The starting design is a nanobody that sits across an arginine-rich helix of its target, a helicase-associated domain-containing protein, and reaches onto a second helix and the nearby loops. All structures and outcomes here are computed predictions, with no measured affinities behind them. Residues are numbered sequentially along each chain, not by an antibody scheme.

Target: MHPGQLTLLAQLGRDPVPAPGSQAGGQLPARERAFRRGLAAARFFLEREGHLDVPQRHIETLDDGDHVRLGQWLSNVRRRRSALSPQRQEALAELGL

Starting nanobody: QVQLQESGGGLVQAGGSLRLSCATSTHIGNLINVAWFRQAPGKEREFVAVLNLLENRTDYANSVKNRFTISRDNAKNTVYLQMNSLKPEDTAVYYCAATWRVRRPREPEKYNNWGQGTQVTVSS

Structure prediction before any mutation:
């Protein structure tokens, strides 16, 4: 494992470092953006199909062309449910999970 | 279903200010775009302002640019529209809307979650 990879994993897994570039218009951290895109993909699937029994390998395409591995995403959030923040747990509950 | 509730409308003299609020039933951080639209009697619903929560970016209709400001308070799950230098042509029902769609947030058909609206009337 390269030292840079170790540092990145520590930032992702332990103590998130605030992004430099303090401007209010800055992007969200990648992990937060990924969660919100997963929610969007789940919402689109639910609206179309009426349920969230999503095949493990299903890929949902968002309206900007971005591909979300929704089957894997749902499996992960279901497995990790109790470790998610209360905000994220509420968002999953709103989907009916 | 995300529930949206607008408030803060009313009657104001031209040149005055109002602040509209949009309370959301979910944490704002679970949304991608939150926008304000307005509709005057006999006219189509038109875009006013949008806050993109992924990019933390704002965009405004030309008719309200530099007079209106969209903002948020995450602790209160509320999005605001500060309206300054109001004109009679700003008279309308103002609607808050939210979506998980990323592209073309100025288009009302991209929004599946709408508030009931709040009336703003600007007298001359």
């Amino acid at each position: 494992m390269h030292p840079g990879q170790l540092t990145l994993l520590a930032q992702l897994g332990r103590d998130p470092v605030p992004a430099p570039g303090s401007q209010a218009g800055g992007q969200l951290p990648a992990r937060e953006r990924a969660f919100r895109r997963g929610l969007a993909a789940a919402r689109f699937f639910l609206e179309r199909e009426g349920h969230l029994d999503v095949p493990q390998r299903h890929i949902e395409t968002l309206d900007d062309g971005d591909h979300v591995r929704l089957g894997q995403w749902l499996s992960n959030v279901r497995r990790r449910r109790s470790a998610l923040s209360p905000q994220r747990q509420e968002a999953l509950a709103e989907l009916g999970l | 279903q995300v529930q949206l509730q607008e408030s803060g409308g009313g009657l104001v003299q031209a040149g005055g200010s109002l602040r509209l609020s949009c309370a959301t039933s979910t944490h704002i951080g679970n949304l991608i775009n939150v926008a304000w639209f307005r509709q005057a009697p006999g006219k189509e619903r038109e875009f006013v302002a949008v806050l993109n929560l992924l990019e933390n970016r704002t965009d405004y209709a030309n008719s309200v640019k530099n007079r209106f400001t969209i903002s948020r308070d995450n602790a209160k799950n509320t999005v605001y529209l500060q309206m300054n230098s109001l004109k009679p042509e700003d008279t309308a029902v103002y609607y808050c809307a939210a979506t998980w769609r990323v592209r073309r947030p100025r288009e009302p058909e991209k929004y599946n979650n709408w508030g009931q609206g709040t009336q703003v009337t600007v007298s001359s």

In CDR1, T26 and H27 hydrogen-bond to target E94 and Q87, while N30 lies against target L39 and A91. In CDR2, L54 rests on target R36 and R37, and E55 engages target Q27 and R33. CDR3 lays W100 over target A40 and R43 and R101 against target F44, while V102 and R103 make backbone hydrogen bonds to target D63.

The first mutant, R101→N with R103→Y, comes out behind the starting design in the prediction. The arginines had touched target F44, D63 and D64. The mutant cannot be placed reliably on the target, so there are no new contacts to interpret.

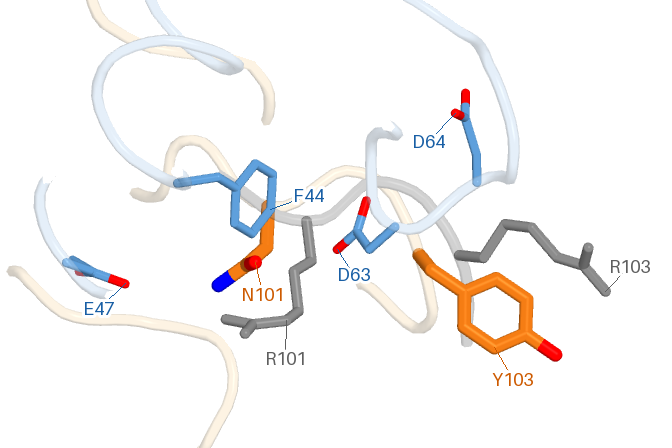
R101→N and R103→Y near target F44, E47, D63 and D64, with old side chains gray, new ones orange and target residues blue. Each close-up shows one of several predicted models, with close polar atoms joined by dashes; the text goes by what most predictions agree on, which may be fewer bonds.

W100→Q with R103→N also falls behind, again without a dependable pose. Removing the broad indole from target A40 and R43 is a plausible cost, but its effect cannot be separated from that of losing the arginine.

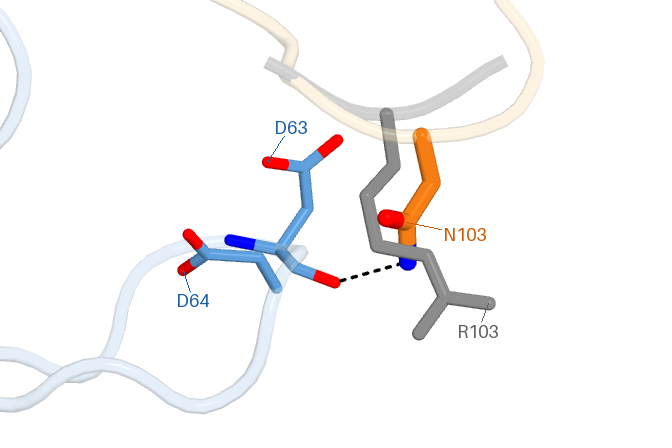
R103→N beside target D63 and D64.

N30→F with L31→F comes out ahead in the prediction and becomes the running best. F30 keeps the contact with target L39 and reaches F35 and R88 there, suggesting that a ring suits this partly hydrophobic patch. Binder position 31 goes from grazing target R36 to having no stable partner. W100 also spreads onto target F44 and E47, while T26 loses its hydrogen bond. The contacts point to F30, though neither mutation is tested alone.

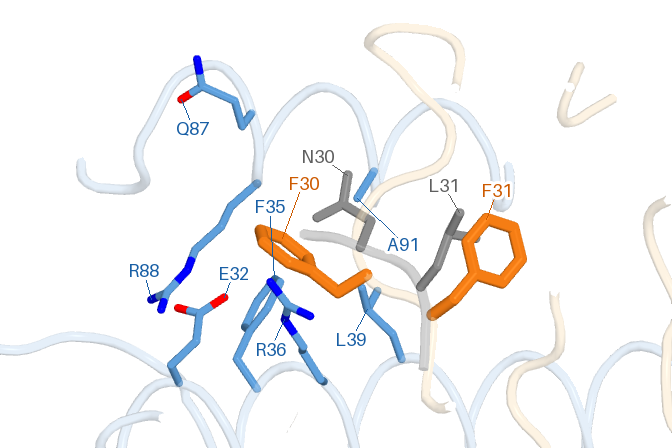
N30→F and L31→F with target F35, R36, L39, R88 and A91.

Adding I32→R and L54→I puts the design behind, with no trustworthy pose. I32 had no regular partner, whereas L54 lay across target R33, R36 and R37 and shared a backbone hydrogen bond with target L28. Either another positive charge near those arginines or a differently branched side chain could be responsible.

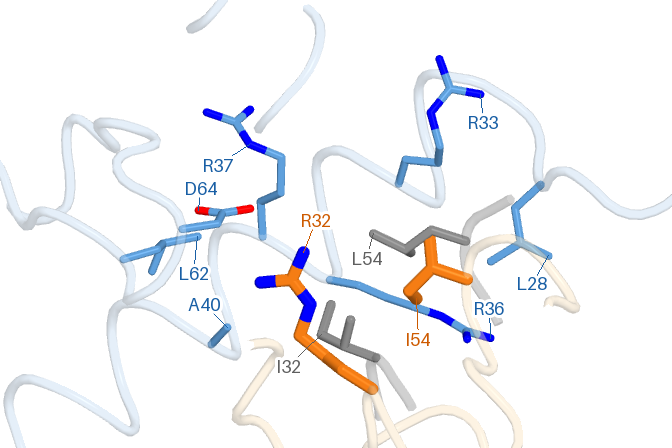
I32→R and L54→I among target L28, R33, R36 and R37.

With I28→T and R103→K, the mutant comes out ahead, and both mutations are kept. Unlike the isoleucine, T28 settles against target E90 and A91, where a small polar group may fit more comfortably. K103 preserves the arginine's contacts with target D63 and D64. Binder G29 and F31 gain backbone hydrogen bonds to target R43 and R36, although W100 slips off target E47 and R101 off target D63.

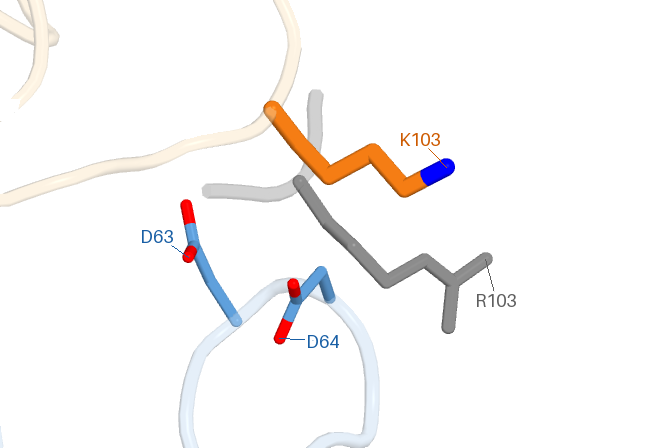
R103→K beside target D63 and D64.

E55→D with K110→A lands behind the running best in the prediction. E55 had hydrogen-bonded to target Q27, but D55 only brushes that residue and its neighbour G26. Binder position 110 has no lasting contact in either form. The nanobody shifts, and its N56 finds the backbone of target G26.

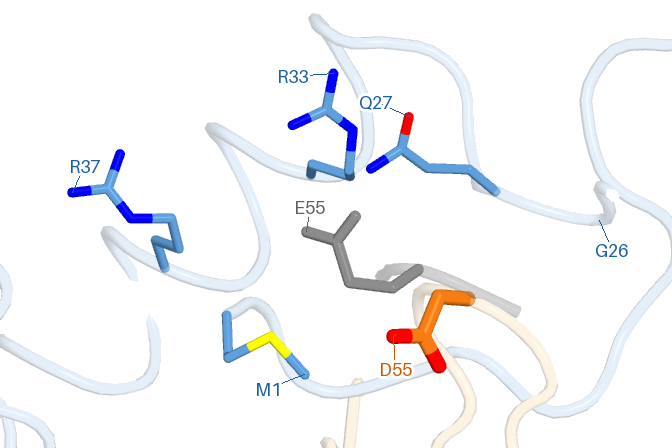
E55→D near target G26, Q27, R33 and R37.

E55→D alone also comes out behind. Aspartate touches target Q27 without forming the hydrogen bond, probably because it is one methylene shorter. N56 again bonds to target G26, but G29 loses its bond to target R43. Keeping the charge is evidently not enough.

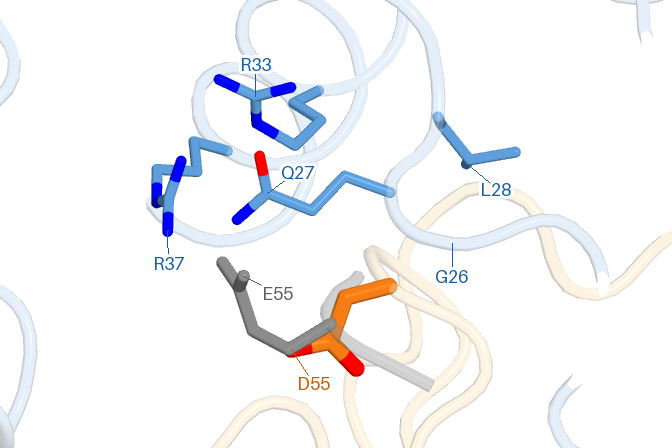
E55→D with target G26, Q27, L28, R33 and R37.

The combination T99→D, K110→A and N112→D moves ahead in the prediction and is carried forward. None of these positions holds the target, before or after. W100 regains target E47, while H27, L54 and E55 lose interactions with target Q87, L28 and Q27, respectively. A more negative binder might suit the basic helix, but the contacts do not explain the gain.

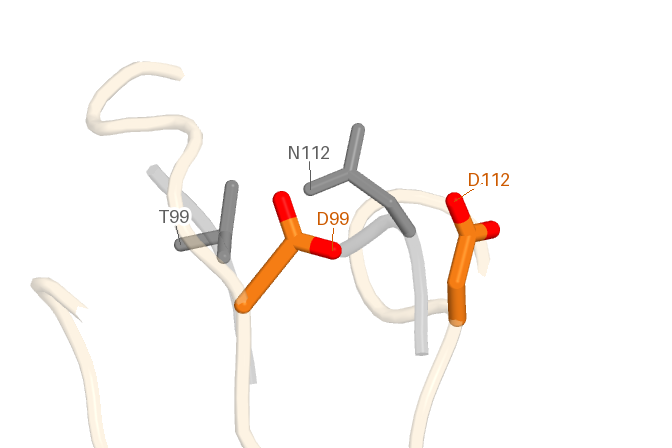
T99→D and N112→D, with no target residue close enough to draw.

F30→Y, I32→S and V102→Y together come out far behind. Y30 keeps target F35, R36, L39 and A91 but gives up Q87 and R88, perhaps because its hydroxyl is hard to accommodate. S32 loses the isoleucine's faint contacts, and Y102 retains the backbone bond to target D63. The pose shifts and T28 lets go of target R43 and A91, which suggests a disturbed CDR1 without singling out one mutation.

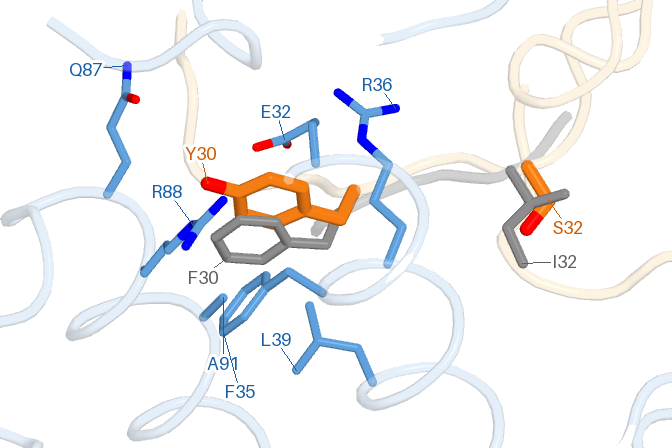
F30→Y and I32→S with target F35, R36, L39, Q87 and R88.

E55→D, made on the current running best, comes out behind in the prediction. Here E55 forms a salt bridge with target R37, despite lying near the like charge of target D64. D55 loses the bridge and merely skims target Q27, so reach again seems to matter.

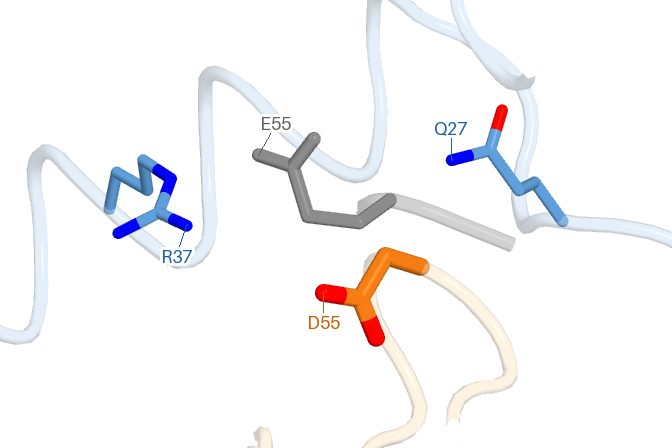
E55→D beside target Q27 and R37.

P105→R comes out ahead and joins the running best. Neither residue contacts the target consistently. Elsewhere, I32 gains target R36 and V102 gains target L62, while L54 leaves target R36 and E55 loses its salt bridge. Removing the proline may let CDR3 settle differently, but no direct contact accounts for the result.

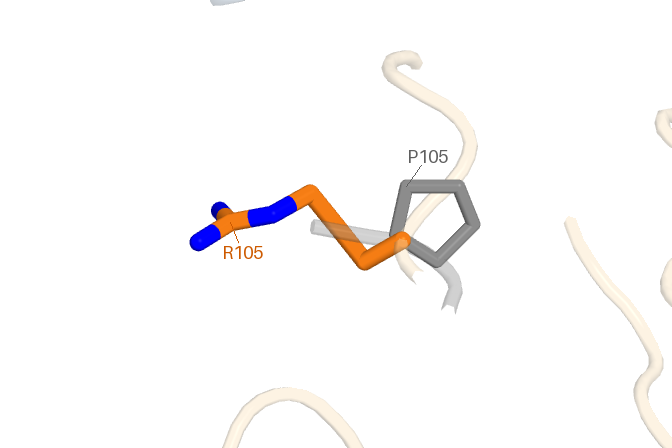
P105→R, with no target residue near enough to show.

The prediction puts W100→F with R101→K far behind. W100 had spanned target A40, R43, F44 and E47, and the smaller ring keeps only R43 of these. R101 had leaned on target F44 and paired with target E47, whereas lysine just grazes target D63. Both mutations look conservative, yet together they remove much of CDR3's contact with the helix.

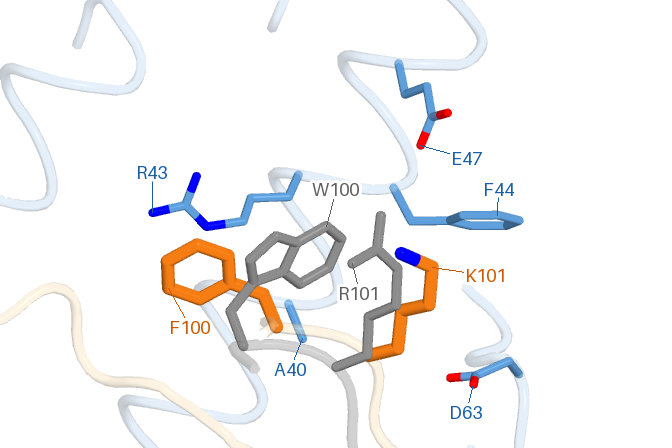
W100→F and R101→K with target A40, R43, F44, E47 and D63.

T28→D with L54→I also ends up far behind, and the nanobody docks differently. Its residue 28 leaves target E90 for a glancing contact with target E32, while residue 54 moves from target Q27 and R33 to R36, L39 and A40. Repulsion between aspartate and target E90 is plausible, though L54→I has now featured in two losing mutants.

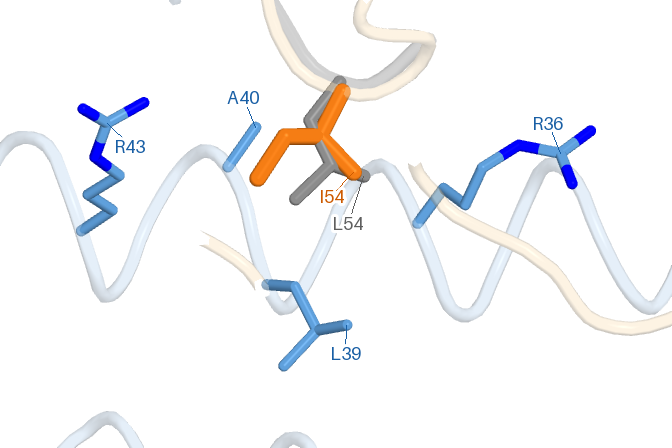
L54→I near target R36, L39, A40 and R43, with the old binder laid onto the new pose.

Pairing L54→Y with N56→S leaves the mutant far behind in the prediction. Tyrosine keeps the leucine's contacts and adds packing and a hydrogen bond with target R37. Serine stays against target G26 and Q27. Apart from V102 leaving target L62, the contacts offer little to explain so large a drop.

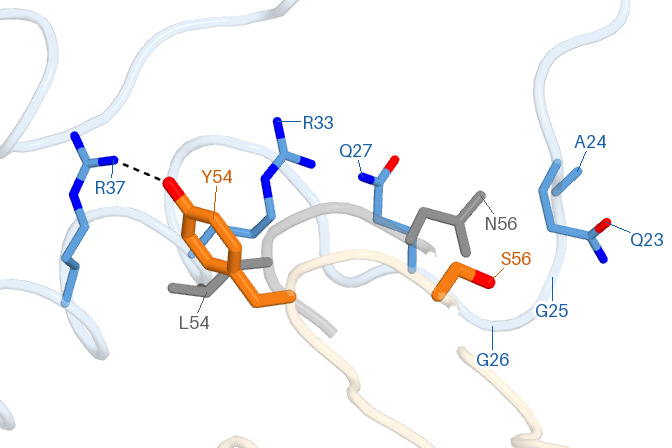
L54→Y and N56→S with target G26, Q27, R33 and R37.

W100→Y with R101→T comes out far behind. Like phenylalanine, tyrosine holds only target R43, and threonine loses target F44 and E47. A new salt bridge from R105 to target D63 does not compensate. This end of the helix seems to need the indole's breadth, the arginine's reach, or both.

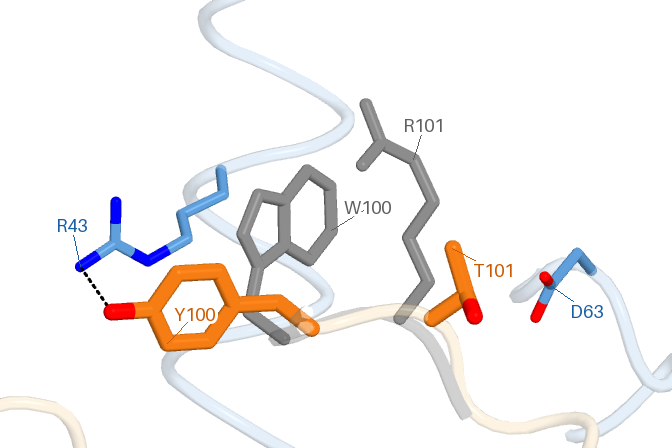
W100→Y and R101→T near target R43 and D63, with the old binder laid onto the new pose.

R57→E with V102→A pulls ahead in the prediction and becomes the running best. Alanine keeps valine's packing against target L62 and D64 and its backbone bond to target D63, so bulk seems unnecessary here. Binder position 57 remains without a stable contact, but E55 recovers its salt bridge to target R37 and no longer sits close to target D64. Better electrostatics may help, although either mutation could be the cause.

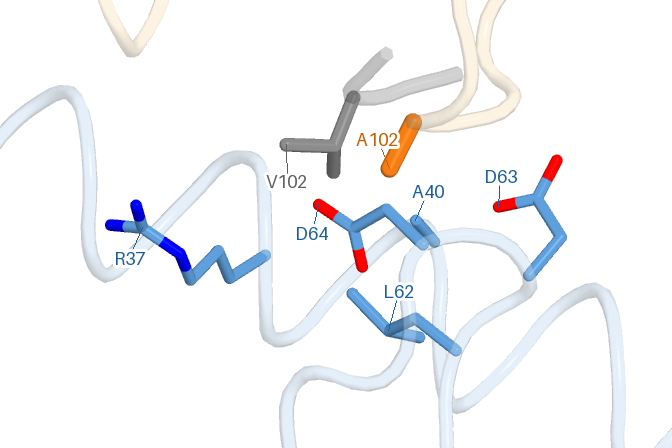
V102→A among target R37, A40, L62, D63 and D64.

The mutant carrying T28→V, A102→L and K103→I falls far behind. Valine, lacking threonine's hydroxyl, keeps target E90 but loses target E94. L102 and I103 retain their backbone bonds and even add contacts, with target R37 and D64 respectively. The likely cost is placing greasy groups beside charged residues while removing a lysine from the acidic loop.

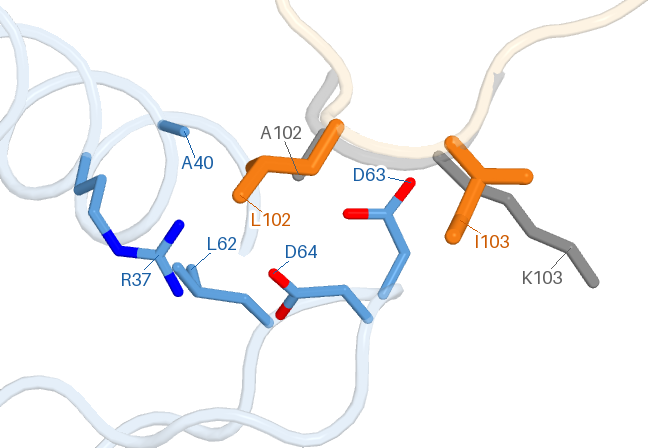
A102→L and K103→I with target R37, L62, D63 and D64.

T28→I, V34→A and E57→T come out far behind in the prediction. I28 leaves target E90 and E94 and only grazes target R36, as the pose shifts and A102 loses target L62. This fits a preference for threonine beside the glutamates. Binder positions 34 and 57 have no steady contacts before or after, but could act indirectly.

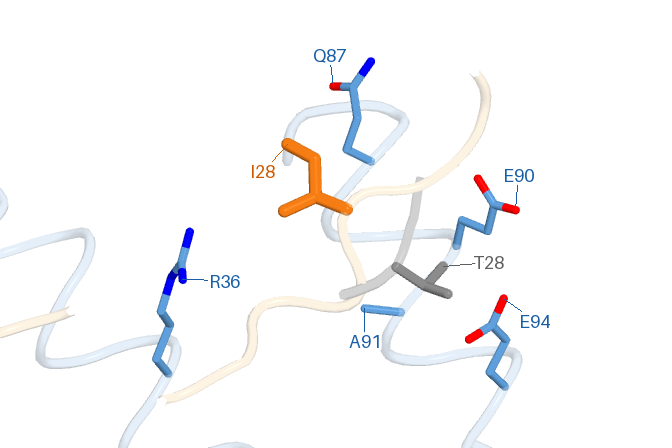
T28→I with target R36, Q87, E90, A91 and E94.

The best design overall is the one obtained with R57→E and V102→A, and it comes out far ahead of the start in the prediction, with a confidently modelled interface. It also carries I28→T, N30→F, L31→F, T99→D, R103→K, P105→R, K110→A and N112→D.

Final nanobody: QVQLQESGGGLVQAGGSLRLSCATSTHTGFFINVAWFRQAPGKEREFVAVLNLLENETDYANSVKNRFTISRDNAKNTVYLQMNSLKPEDTAVYYCAADWRAKRRREPEAYDNWGQGTQVTVSS

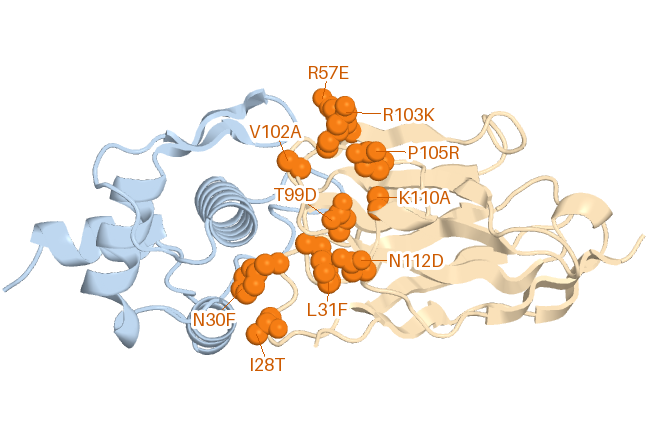
The final complex, with the target pale blue, the binder pale orange and side chains that differ from the start as orange spheres.

The predictions favor a binder with two aromatic anchors: F30 in the patch around target F35, L39 and A91, and W100 across target A40, R43, F44 and E47, with R101 alongside to pair with that glutamate. Around these they favor a small, neutral, polar T28 beside target E90 and E94, leucine at 54 against the target's arginines, and a full-length glutamate at 55. The target's acidic loop is held through backbone hydrogen bonds from binder positions 102 and 103, where alanine and lysine serve well.

The predictions argue against shortening E55 or replacing the W100 and R101 pair, even conservatively. Less certainly, since these mutations came in combinations, they disfavor acidic or hydrophobic residues at binder position 28, tyrosine at 30, isoleucine or tyrosine at 54, and bulky uncharged residues at 102 and 103. Extra contacts alone do not ensure better predicted binding, and positions with no direct contact, such as 105, can still improve it.